Computed redesign of a nanobody against a haloarchaeal SRPBCC family protein

The target is an SRPBCC family protein from Halobacteria, and the chain used here may be only one domain of it. Proteins of this family share a fold built around a cavity that often holds greasy ligands.

Target sequence: MLIDDALPTFDVTQIRHVVVDAPPDATYRAVMDIDFMQMGAAVRVLNELRALPERIRTLARGERWDGMPAAVTLGDLFESTGYVVLGERESDEFVFGAVGKFWKPDIEWVDIAPDGFTTFDRPGYAKLAIGFSVRPYGTDRTLLSYEARTATTDPGARRRFRRYWTLIGPFAGYLMQQALGHIKAEAEEYRIPVR

The binder is a nanobody of 114 residues, numbered sequentially along the chain.

Starting binder sequence: QVQLVESGGGLVQAGGSLRLSCAASGSLFGVIIMGWYRQAPGKQRELVAAILFDGIIIYADSVKGRFTLSRDNAKNTVYLQMNSLKPEDTAVYYCNVGSAGDYWGQGTQVTVSS

The two are predicted to dock like this:
């Protein structure tokens, strides 16, 4: 799998599966069209929790809080964050990832080229790889799988990441289950082969 | 917080059987997925069998017809009955429980001798 090439060694992983009543091509297209903010209140709540410390500081200074963005697509992630595509096999697998200090309220991204991700080892960071895969499952159905892997580059980063993950991990898991449910619904409504 | 206790691994002759258990305790609200993964030395971790959120049970092609996944809801325990074991089934078997968070067992060794 492409995620094994991107991040073969990791500290934590999260895996989810769903059976989709649509062909792999339609399911893969639905993965590529995902909009995280359209997943509903759960995404909004997680974003508000991450913003709480800055929101409190801003209000204490008598300043205005500007709020959260209306939509977050895969394209928005790649344009406005440190996420990069790490590999793709059309109608099979899609892997992306980032390097940064995710435990910070304002995430400190590392500007990384895709071919530098696997070998990156500068102390003080976390490496995140996220993979989606589609596999045939019986007749005209798909096994849609999600995997997120996180590795840290030194023991200090590991301690910071584990504290962060204790707070955020449950919400991330819930969020991804909602995302898989949405992808399933989209794919099942539109069983049109990708040409 | 969820705690997983794995048992039932060991050494067995080819053609034999083992039954793996994974007992889950702690905060089990919203359990979405329960299942088993395995990793042989020098190989990638692979799915063996899982019960999904909608009750669908999935199996890897390599174990279909030989392995049976079941659940005892009263004990919050997942069982993997492994029959007709082959040397290729030799691996560390990990229990996985997905709920609001993601929890992994410590792993139990299964060794199938020829």
């Amino acid at each position: 799998m492409l995620i094994d090439d991107a991040l073969p060694t990791f500290d934590v992983t999260q895996i989810r599966h769903v059976v989709v009543d649509a062909p792999p091509d339609a399911t893969y297209r639905a993965v590529m069209d995902i909009d995280f903010m359209q997943m509903g209140a759960a995404v909004r709540v997680l974003n508000e929790l991450r913003a709480l410390p800055e929101r409190i500081r801003t209000l204490a200074r008598g300043e205005r809080w500007d709020g959260m963005p209306a939509a977050v697509t895969l394209g928005d992630l790649f344009e406005s964050t440190g996420y990069v595509v790490l590999g793709e096999r059309e109608s099979d697998e899609f892997v992306f990832g980032a390097v940064g200090k995710f435990w910070k309220p304002d995430i400190e991204w590392v500007d990384i080229a895709p071919d530098g991700f696997t070998t990156f080892d500068r102390p003080g960071y976390a490496k995140l790889a996220i993979g989606f895969s589609v596999r045939p499952y019986g007749t005209d159905r798909t096994l849609l799988s999600y995997e997120a892997r996180t590795a840290t580059t030194d023991p200090g980063a590991r301690r910071r990441f584990r504290r962060y993950w204790t707070l955020i991990g449950p919400f991330a898991g819930y969020l991804m289950q909602q995302a898989l449910g949405h992808i399933k619904a989209e794919a099942e409504e539109y069983r049109i082969p990708v040409r | 917080q969820v705690q997983l206790v794995e048992s039932g691994g060991g050494l067995v002759q080819a053609g034999g059987s083992l039954r793996l258990s994974c007992a889950a305790s702690g905060s089990l609200f919203g359990v979405i997925i329960m299942g088993w993964y395995r990793q042989a030395p020098g190989k990638q971790r692979e799915l063996v069998a899982a019960i999904l959120f909608d009750g669908i049970i999935i199996y890897a092609d390599s174990v279909k017809g030989r392995f049976t996944l079941s659940r005892d809801n009263a004990k919050n325990t997942v069982y993997l009955q492994m029959n007709s074991l082959k040397p290729e089934d030799t691996a560390v078997y990990y229990c996985n429980v997905g709920s609001a968070g993601d929890y992994w067992g410590q792993g139990t060794q299964v060794t199938v001798s020829s």

The site on the target centers on a strand running from T13 to V19, which offers polar, basic and greasy side chains in turn. Beside it lie a helical stretch that includes P170 and Q177, the residues Y137 and L143, and D4 near the start of the chain. In the starting pose, binder I32, I33, L52, I56 and I58 supplied greasy contacts, while binder D102 formed a salt bridge with target R16. Framework residues Y37, Q44 and W104 also took part. Both the structures and the shifts in binding described here were computed by a model that scores predicted interfaces; nothing was measured in the laboratory.

1. The first candidate carried I56→W in CDR2, and it was far inferior to the starting design by the score. The starting design therefore remained the running best. I56 had rested against target V19. With W56 the model could not settle on a reliable placement, perhaps because the much larger side chain did not fit where isoleucine had been.

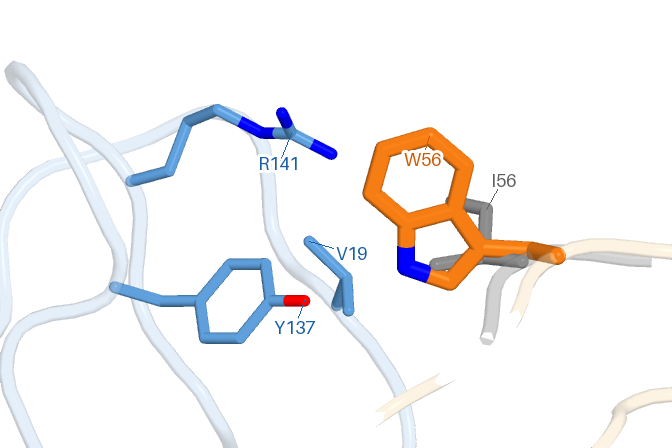
I56→W laid onto the earlier design's pose, with the old side chain in gray, the new one in orange and target V19, Y137 and R141 in blue. The close-ups each come from a single predicted structure, whose polar contacts are dashed; the text goes by what most predictions agree on, which may be fewer bonds.

2. Next came a pair, I58→K in CDR2 and S99→R in CDR3. Computed binding went down sharply, and the pair was dropped. I58 had sat against target H17, Y137 and L143, and the backbone of S99 had hydrogen-bonded to target R16. Neither new residue was placed with confidence. Both replacements add positive charge near a basic part of the target, a likely handicap, but the pair cannot show which one did more harm.

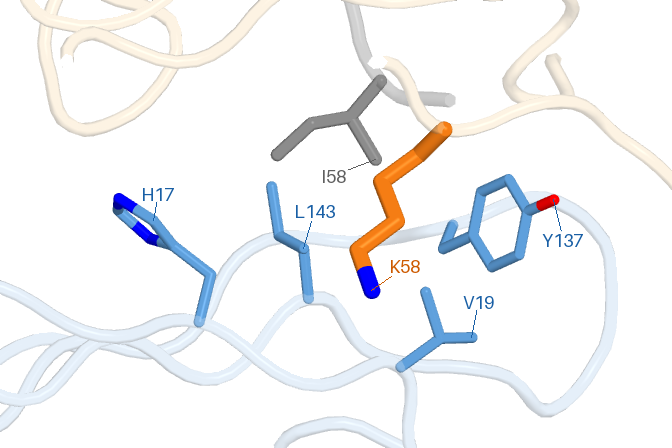
I58→K beside target H17, V19, Y137 and L143.

3. G101→N, in CDR3, left the score essentially level with the running best, so it was not carried forward. G101 had made only slight contact with target R16 and P170; N101 touched target V12, T13 and W165 just as lightly. Elsewhere, binder Q44 moved from target D4 to M1, I56 let go of target V19, I32 reached target R16 and L47 reached target H17. These gains and losses may roughly cancel.

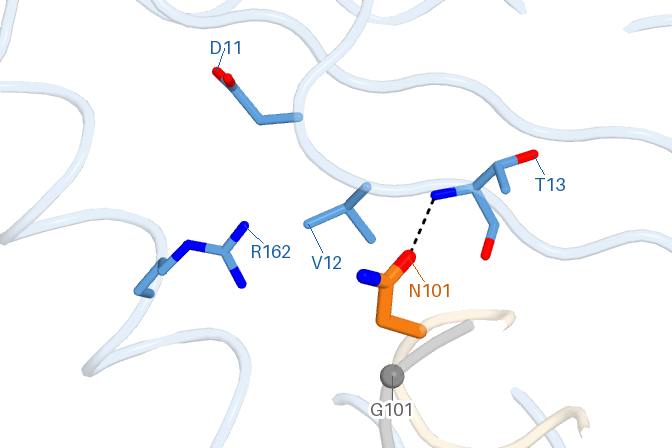
G101→N in the new pose, with the old binder laid over it and target D11, V12, T13 and R162 shown.

4. F53→S, in CDR2, was superior by the score and became the new running best. F53 had only grazed target V18 and Q177, and S53 touched Q177 alone, no more firmly. The contacts therefore do not account for the predicted gain. One possible reason is that a large greasy ring with so little to hold was a poor use of the position, and a small polar side chain costs less there.

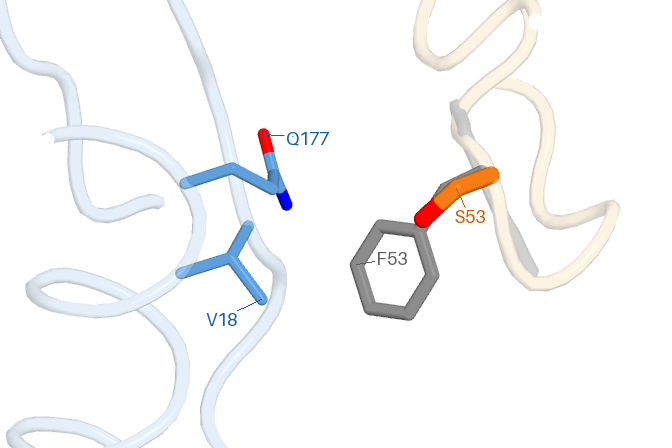
F53→S beside target V18 and Q177.

5. This candidate combined G30→R in CDR1 with S99→I in CDR3. It was predicted to bind much more weakly than the running best, which stayed in place. G30 had no lasting contact with the target, while the backbone of S99 hydrogen-bonded to target R16. The model found no dependable position for either R30 or I99. Both side chains are far bulkier than those they replaced, which may have been the difficulty, though their separate effects remain unknown.

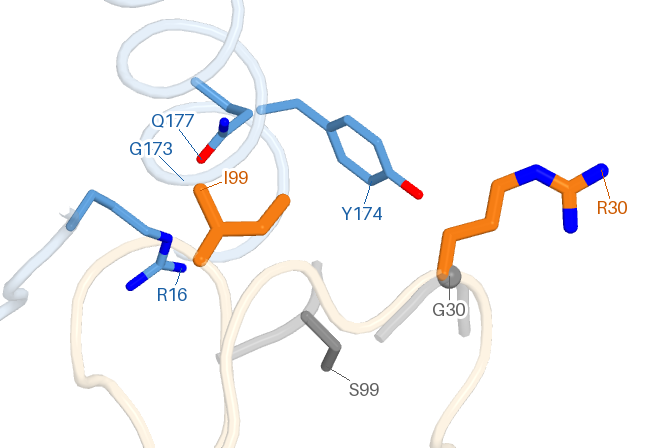
G30→R and S99→I laid onto the earlier design's pose, with target R16, G173, Y174 and Q177.

6. With I32→L in CDR1, the modelled interaction became stronger, and the replacement was kept. The listed contact was the same before and after: the side chain at position 32 lay against target Q177. Leucine and isoleucine are equal in size and similarly greasy, so the contacts leave this gain unexplained.

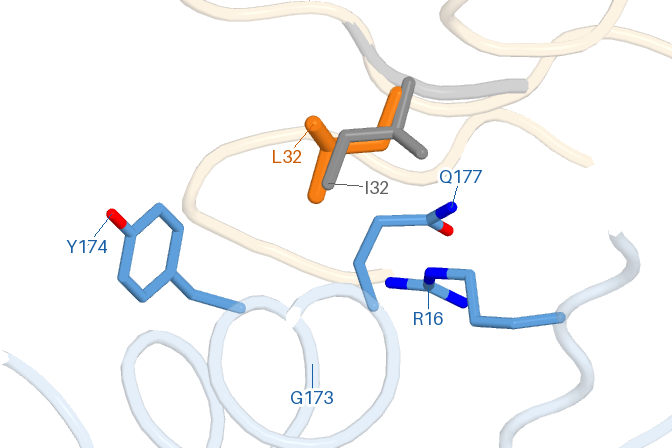
I32→L beside target R16, G173, Y174 and Q177.

7. Two replacements were then made together, L32→Y in CDR1 and L52→I in CDR2. The result was a further predicted gain, and both were carried forward. L32 had met only target Q177, whereas Y32 lay against target R16, G173, Y174 and Q177. I52 kept the contacts of L52 with target H17 and V18. The broader reach of the larger, aromatic tyrosine is the more visible change, but the two effects were not separated.

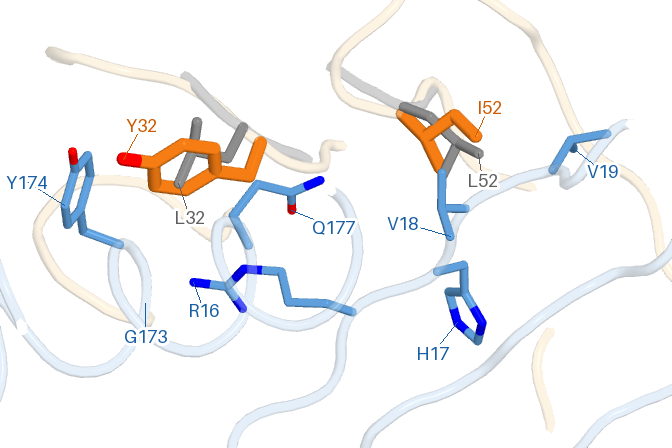
L32→Y and L52→I among target R16, H17, V18, V19, G173, Y174 and Q177.

8. Y32→G tested the same CDR1 position, and the candidate was inferior to the running best by the score. It was set aside. Without a side chain, G32 kept only faint contact with target R16 and Q177, and the contacts with G173 and Y174 were gone. The loss of the tyrosine side chain probably explains the weaker computed binding.

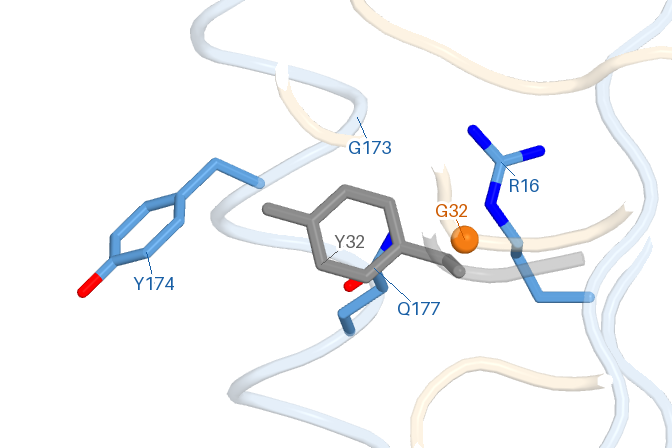
Y32→G beside target R16, G173, Y174 and Q177.

9. I33→K in CDR1 was paired with S53→T in CDR2, and computed binding fell heavily. The running best was unchanged. In that design I33 lay against target R16 and S53 hydrogen-bonded to target Q177. K33 instead hydrogen-bonded to the backbone of target I15, and T53 only brushed Q177. Binder Y32 also lost Q177, I52 lost V18, and D102 exchanged its hydrogen bond to Q14 for one to the backbone of I15. Placing a positive lysine near the positive R16 may have contributed, but the pair hides each share.

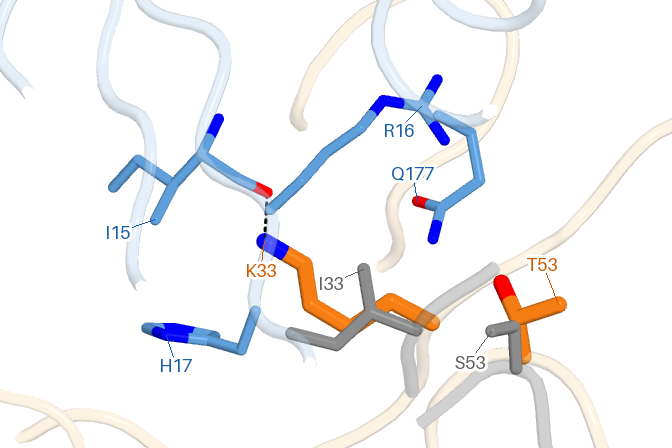
I33→K and S53→T beside target I15, R16, H17 and Q177.

10. I58→T, a single replacement in CDR2, was far inferior by the score and was not kept. I58 had lain against target H17, Y137 and L143, and T58 had no trustworthy placement in the model. Threonine is smaller and more polar than isoleucine, so it probably suits the greasy side of this pocket less well.

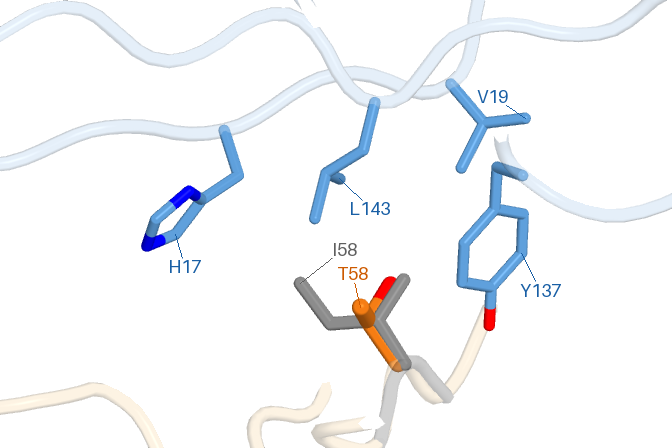
I58→T laid onto the earlier design's pose, with target H17, V19, Y137 and L143.

11. In CDR3, G98→W was predicted to bind more weakly than the running best, which held its place. G98 had only skimmed target R16, while W98 lay against R16, G173, Y174 and Q177. Binder Q44 also gained contacts with target M1. Against this, Y32 lost Q177 and I58 lost L143. The large tryptophan may have competed with Y32 for the same patch, so more contact at one position did not improve the whole.

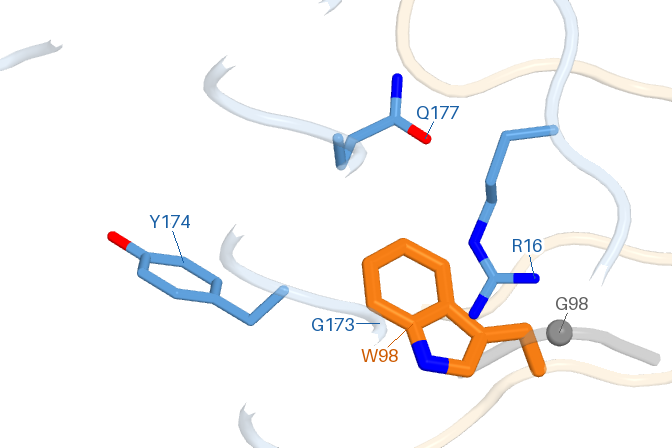
G98→W beside target R16, G173, Y174 and Q177.

12. D102→S, also in CDR3, made the modelled interaction weaker, and aspartate was retained. D102 had formed a salt bridge with target R16 and both touched and hydrogen-bonded to target Q14. S102 still touched Q14 and hydrogen-bonded to the backbone of target T13, but the salt bridge was gone. Binder W104 also lost its hydrogen bond to the T13 backbone, and Y32 lost Q177. The missing negative charge is the likeliest cause.

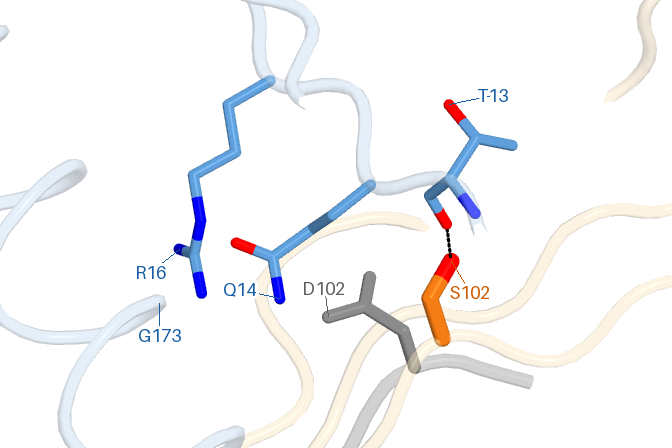
D102→S beside target T13, Q14, R16 and G173.

13. At the same position, D102→N was much inferior by the score, and the running best stood. N102 lay against target T13 and Q14 but had neither the salt bridge to R16 nor the hydrogen bond to Q14. Binder Y32, I52 and W104 lost contacts with target Q177, V18 and the T13 backbone respectively. Asparagine is close to aspartate in size but neutral, which again suggests that the charge matters.

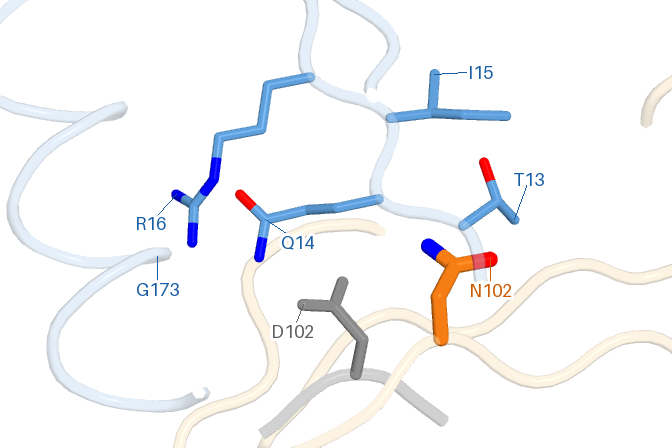
D102→N beside target T13, Q14, I15, R16 and G173.

14. S53→F put phenylalanine back into CDR2, now in the improved background, and brought a large predicted loss. Serine was kept. S53 had hydrogen-bonded to target Q177; F53 lay against Q177 without that bond, and binder W104 lost its hydrogen bond to the T13 backbone. A greasy ring is probably a poor exchange for a small polar group beside a polar glutamine.

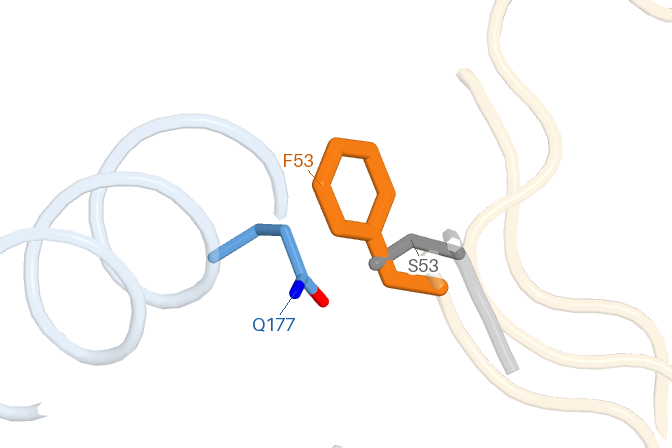
S53→F beside target Q177.

15. S99→R in CDR3, this time on its own, was predicted to bind far more weakly, and it was rejected. In the running best, S99 made only light contact with target R16 and G173. The model gave no secure position for R99. A long, positively charged side chain near the positive R16 is a plausible source of the trouble.

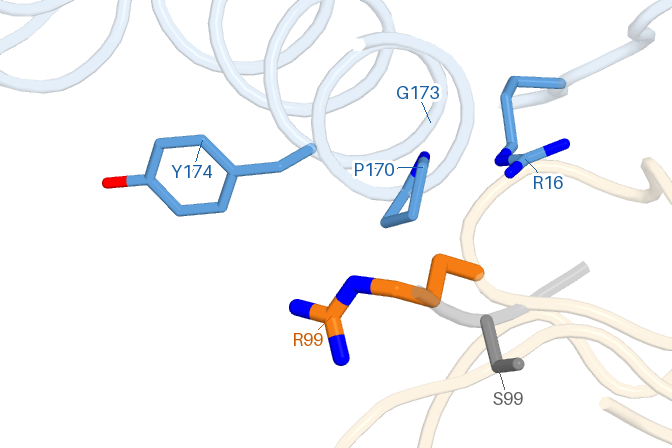
S99→R laid onto the earlier design's pose, with target R16, P170, G173 and Y174.

16. I33→M in CDR1 and I58→F in CDR2 were tried together, and computed binding went down. The running best was retained. M33 moved from target R16 to H17, while F58 kept Y137 and L143 but lost H17. Binder Y37 gained H17 as I52 lost it, Q44 shifted from D4 to M1, and D102 gave up Q14 for the backbone of I15. Both new side chains are still greasy, so greasiness alone seems not to be enough; shape may matter too.

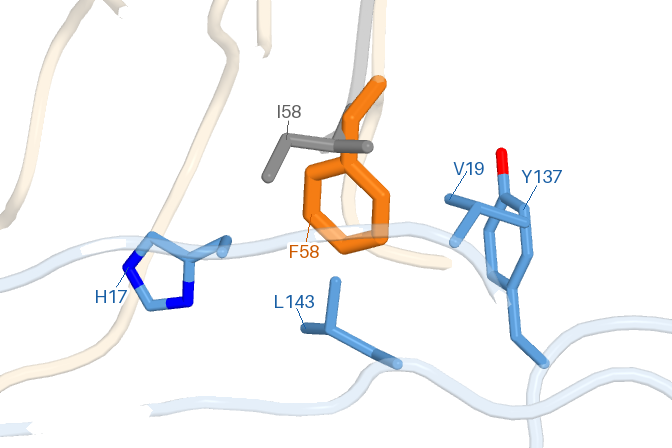
I58→F beside target H17, V19, Y137 and L143.

17. D102→L, in CDR3, was far inferior by the score and went no further. The replacement removed the charge that had paired with target R16 and the group that had hydrogen-bonded to Q14. The model could not place L102 with confidence. A greasy side chain offers nothing to match the charge of R16, which probably accounts for much of the loss.

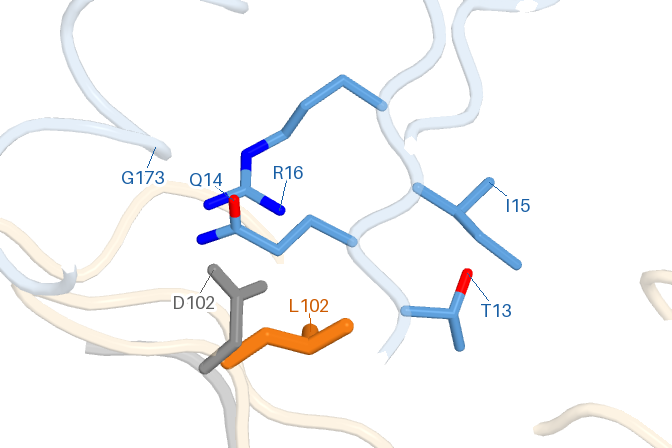
D102→L laid onto the earlier design's pose, with target T13, Q14, I15, R16 and G173.

18. The last candidate joined I33→F in CDR1 with Y59→L in CDR2, and its predicted binding was much weaker, so neither was adopted. F33 lay against target I15, R16 and H17, more than I33 had reached, and L59 brushed Y137 just as Y59 had. I52 gained V19, and the backbone of I57 hydrogen-bonded to Y137. However, the hydrogen bonds from S53 to Q177 and from W104 to the T13 backbone were lost. Those losses may outweigh the added contact, though the pair leaves the cause open.

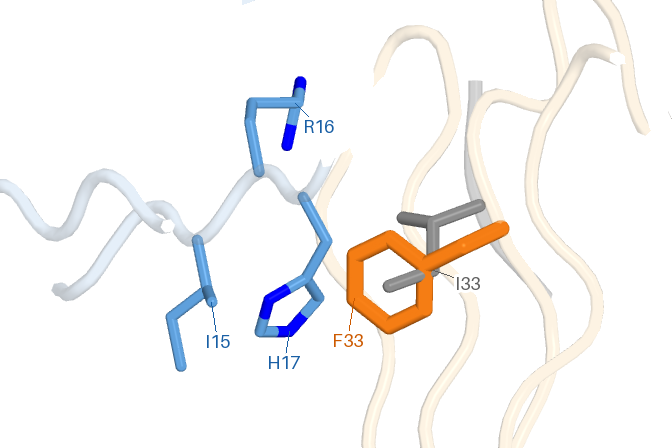
I33→F beside target I15, R16 and H17.

The overall best was the candidate from paragraph 7. It differs from the starting design by I32→Y, L52→I and F53→S, and is predicted to bind far more tightly.

Final binder sequence: QVQLVESGGGLVQAGGSLRLSCAASGSLFGVYIMGWYRQAPGKQRELVAAIISDGIIIYADSVKGRFTLSRDNAKNTVYLQMNSLKPEDTAVYYCNVGSAGDYWGQGTQVTVSS

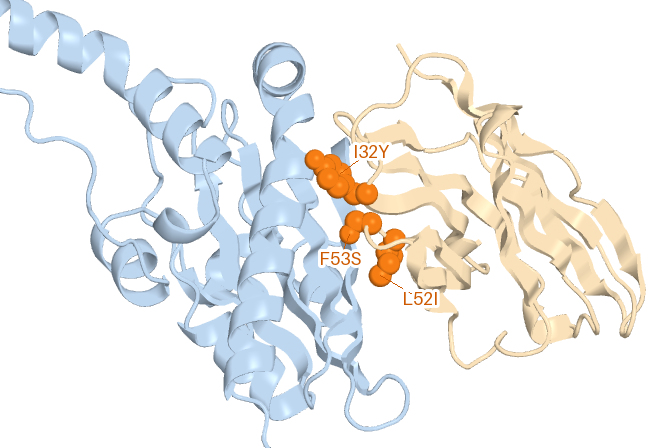
The whole final complex, with the target in pale blue, the binder in pale orange and the side chains that differ from the start as orange spheres.

What this target wants from a binder, as far as the predictions go, is a negative charge facing R16, with greasy and aromatic side chains around it. Binder position 102 is the clearest case: serine, asparagine and leucine all scored worse than aspartate, and all lacked its salt bridge. Position 58 favors isoleucine against H17, Y137 and L143. Threonine failed there alone, while lysine and phenylalanine lost only as parts of pairs.

Position 32 favors a side chain with reach. Tyrosine scored better than glycine, but its advantage over leucine was seen only alongside L52→I. Position 53 favors small, polar serine over phenylalanine, a preference seen in both directions. Isoleucine at position 33 outlasted lysine, methionine and phenylalanine, though each was tested with a partner, so that preference is less certain.

The predictions advise against bulk at positions 56 and 98, where tryptophan scored worse, and against arginine at position 99, close to R16. They also warn against counting contacts alone, since W98 and F33 both touched more of the target in candidates that scored worse.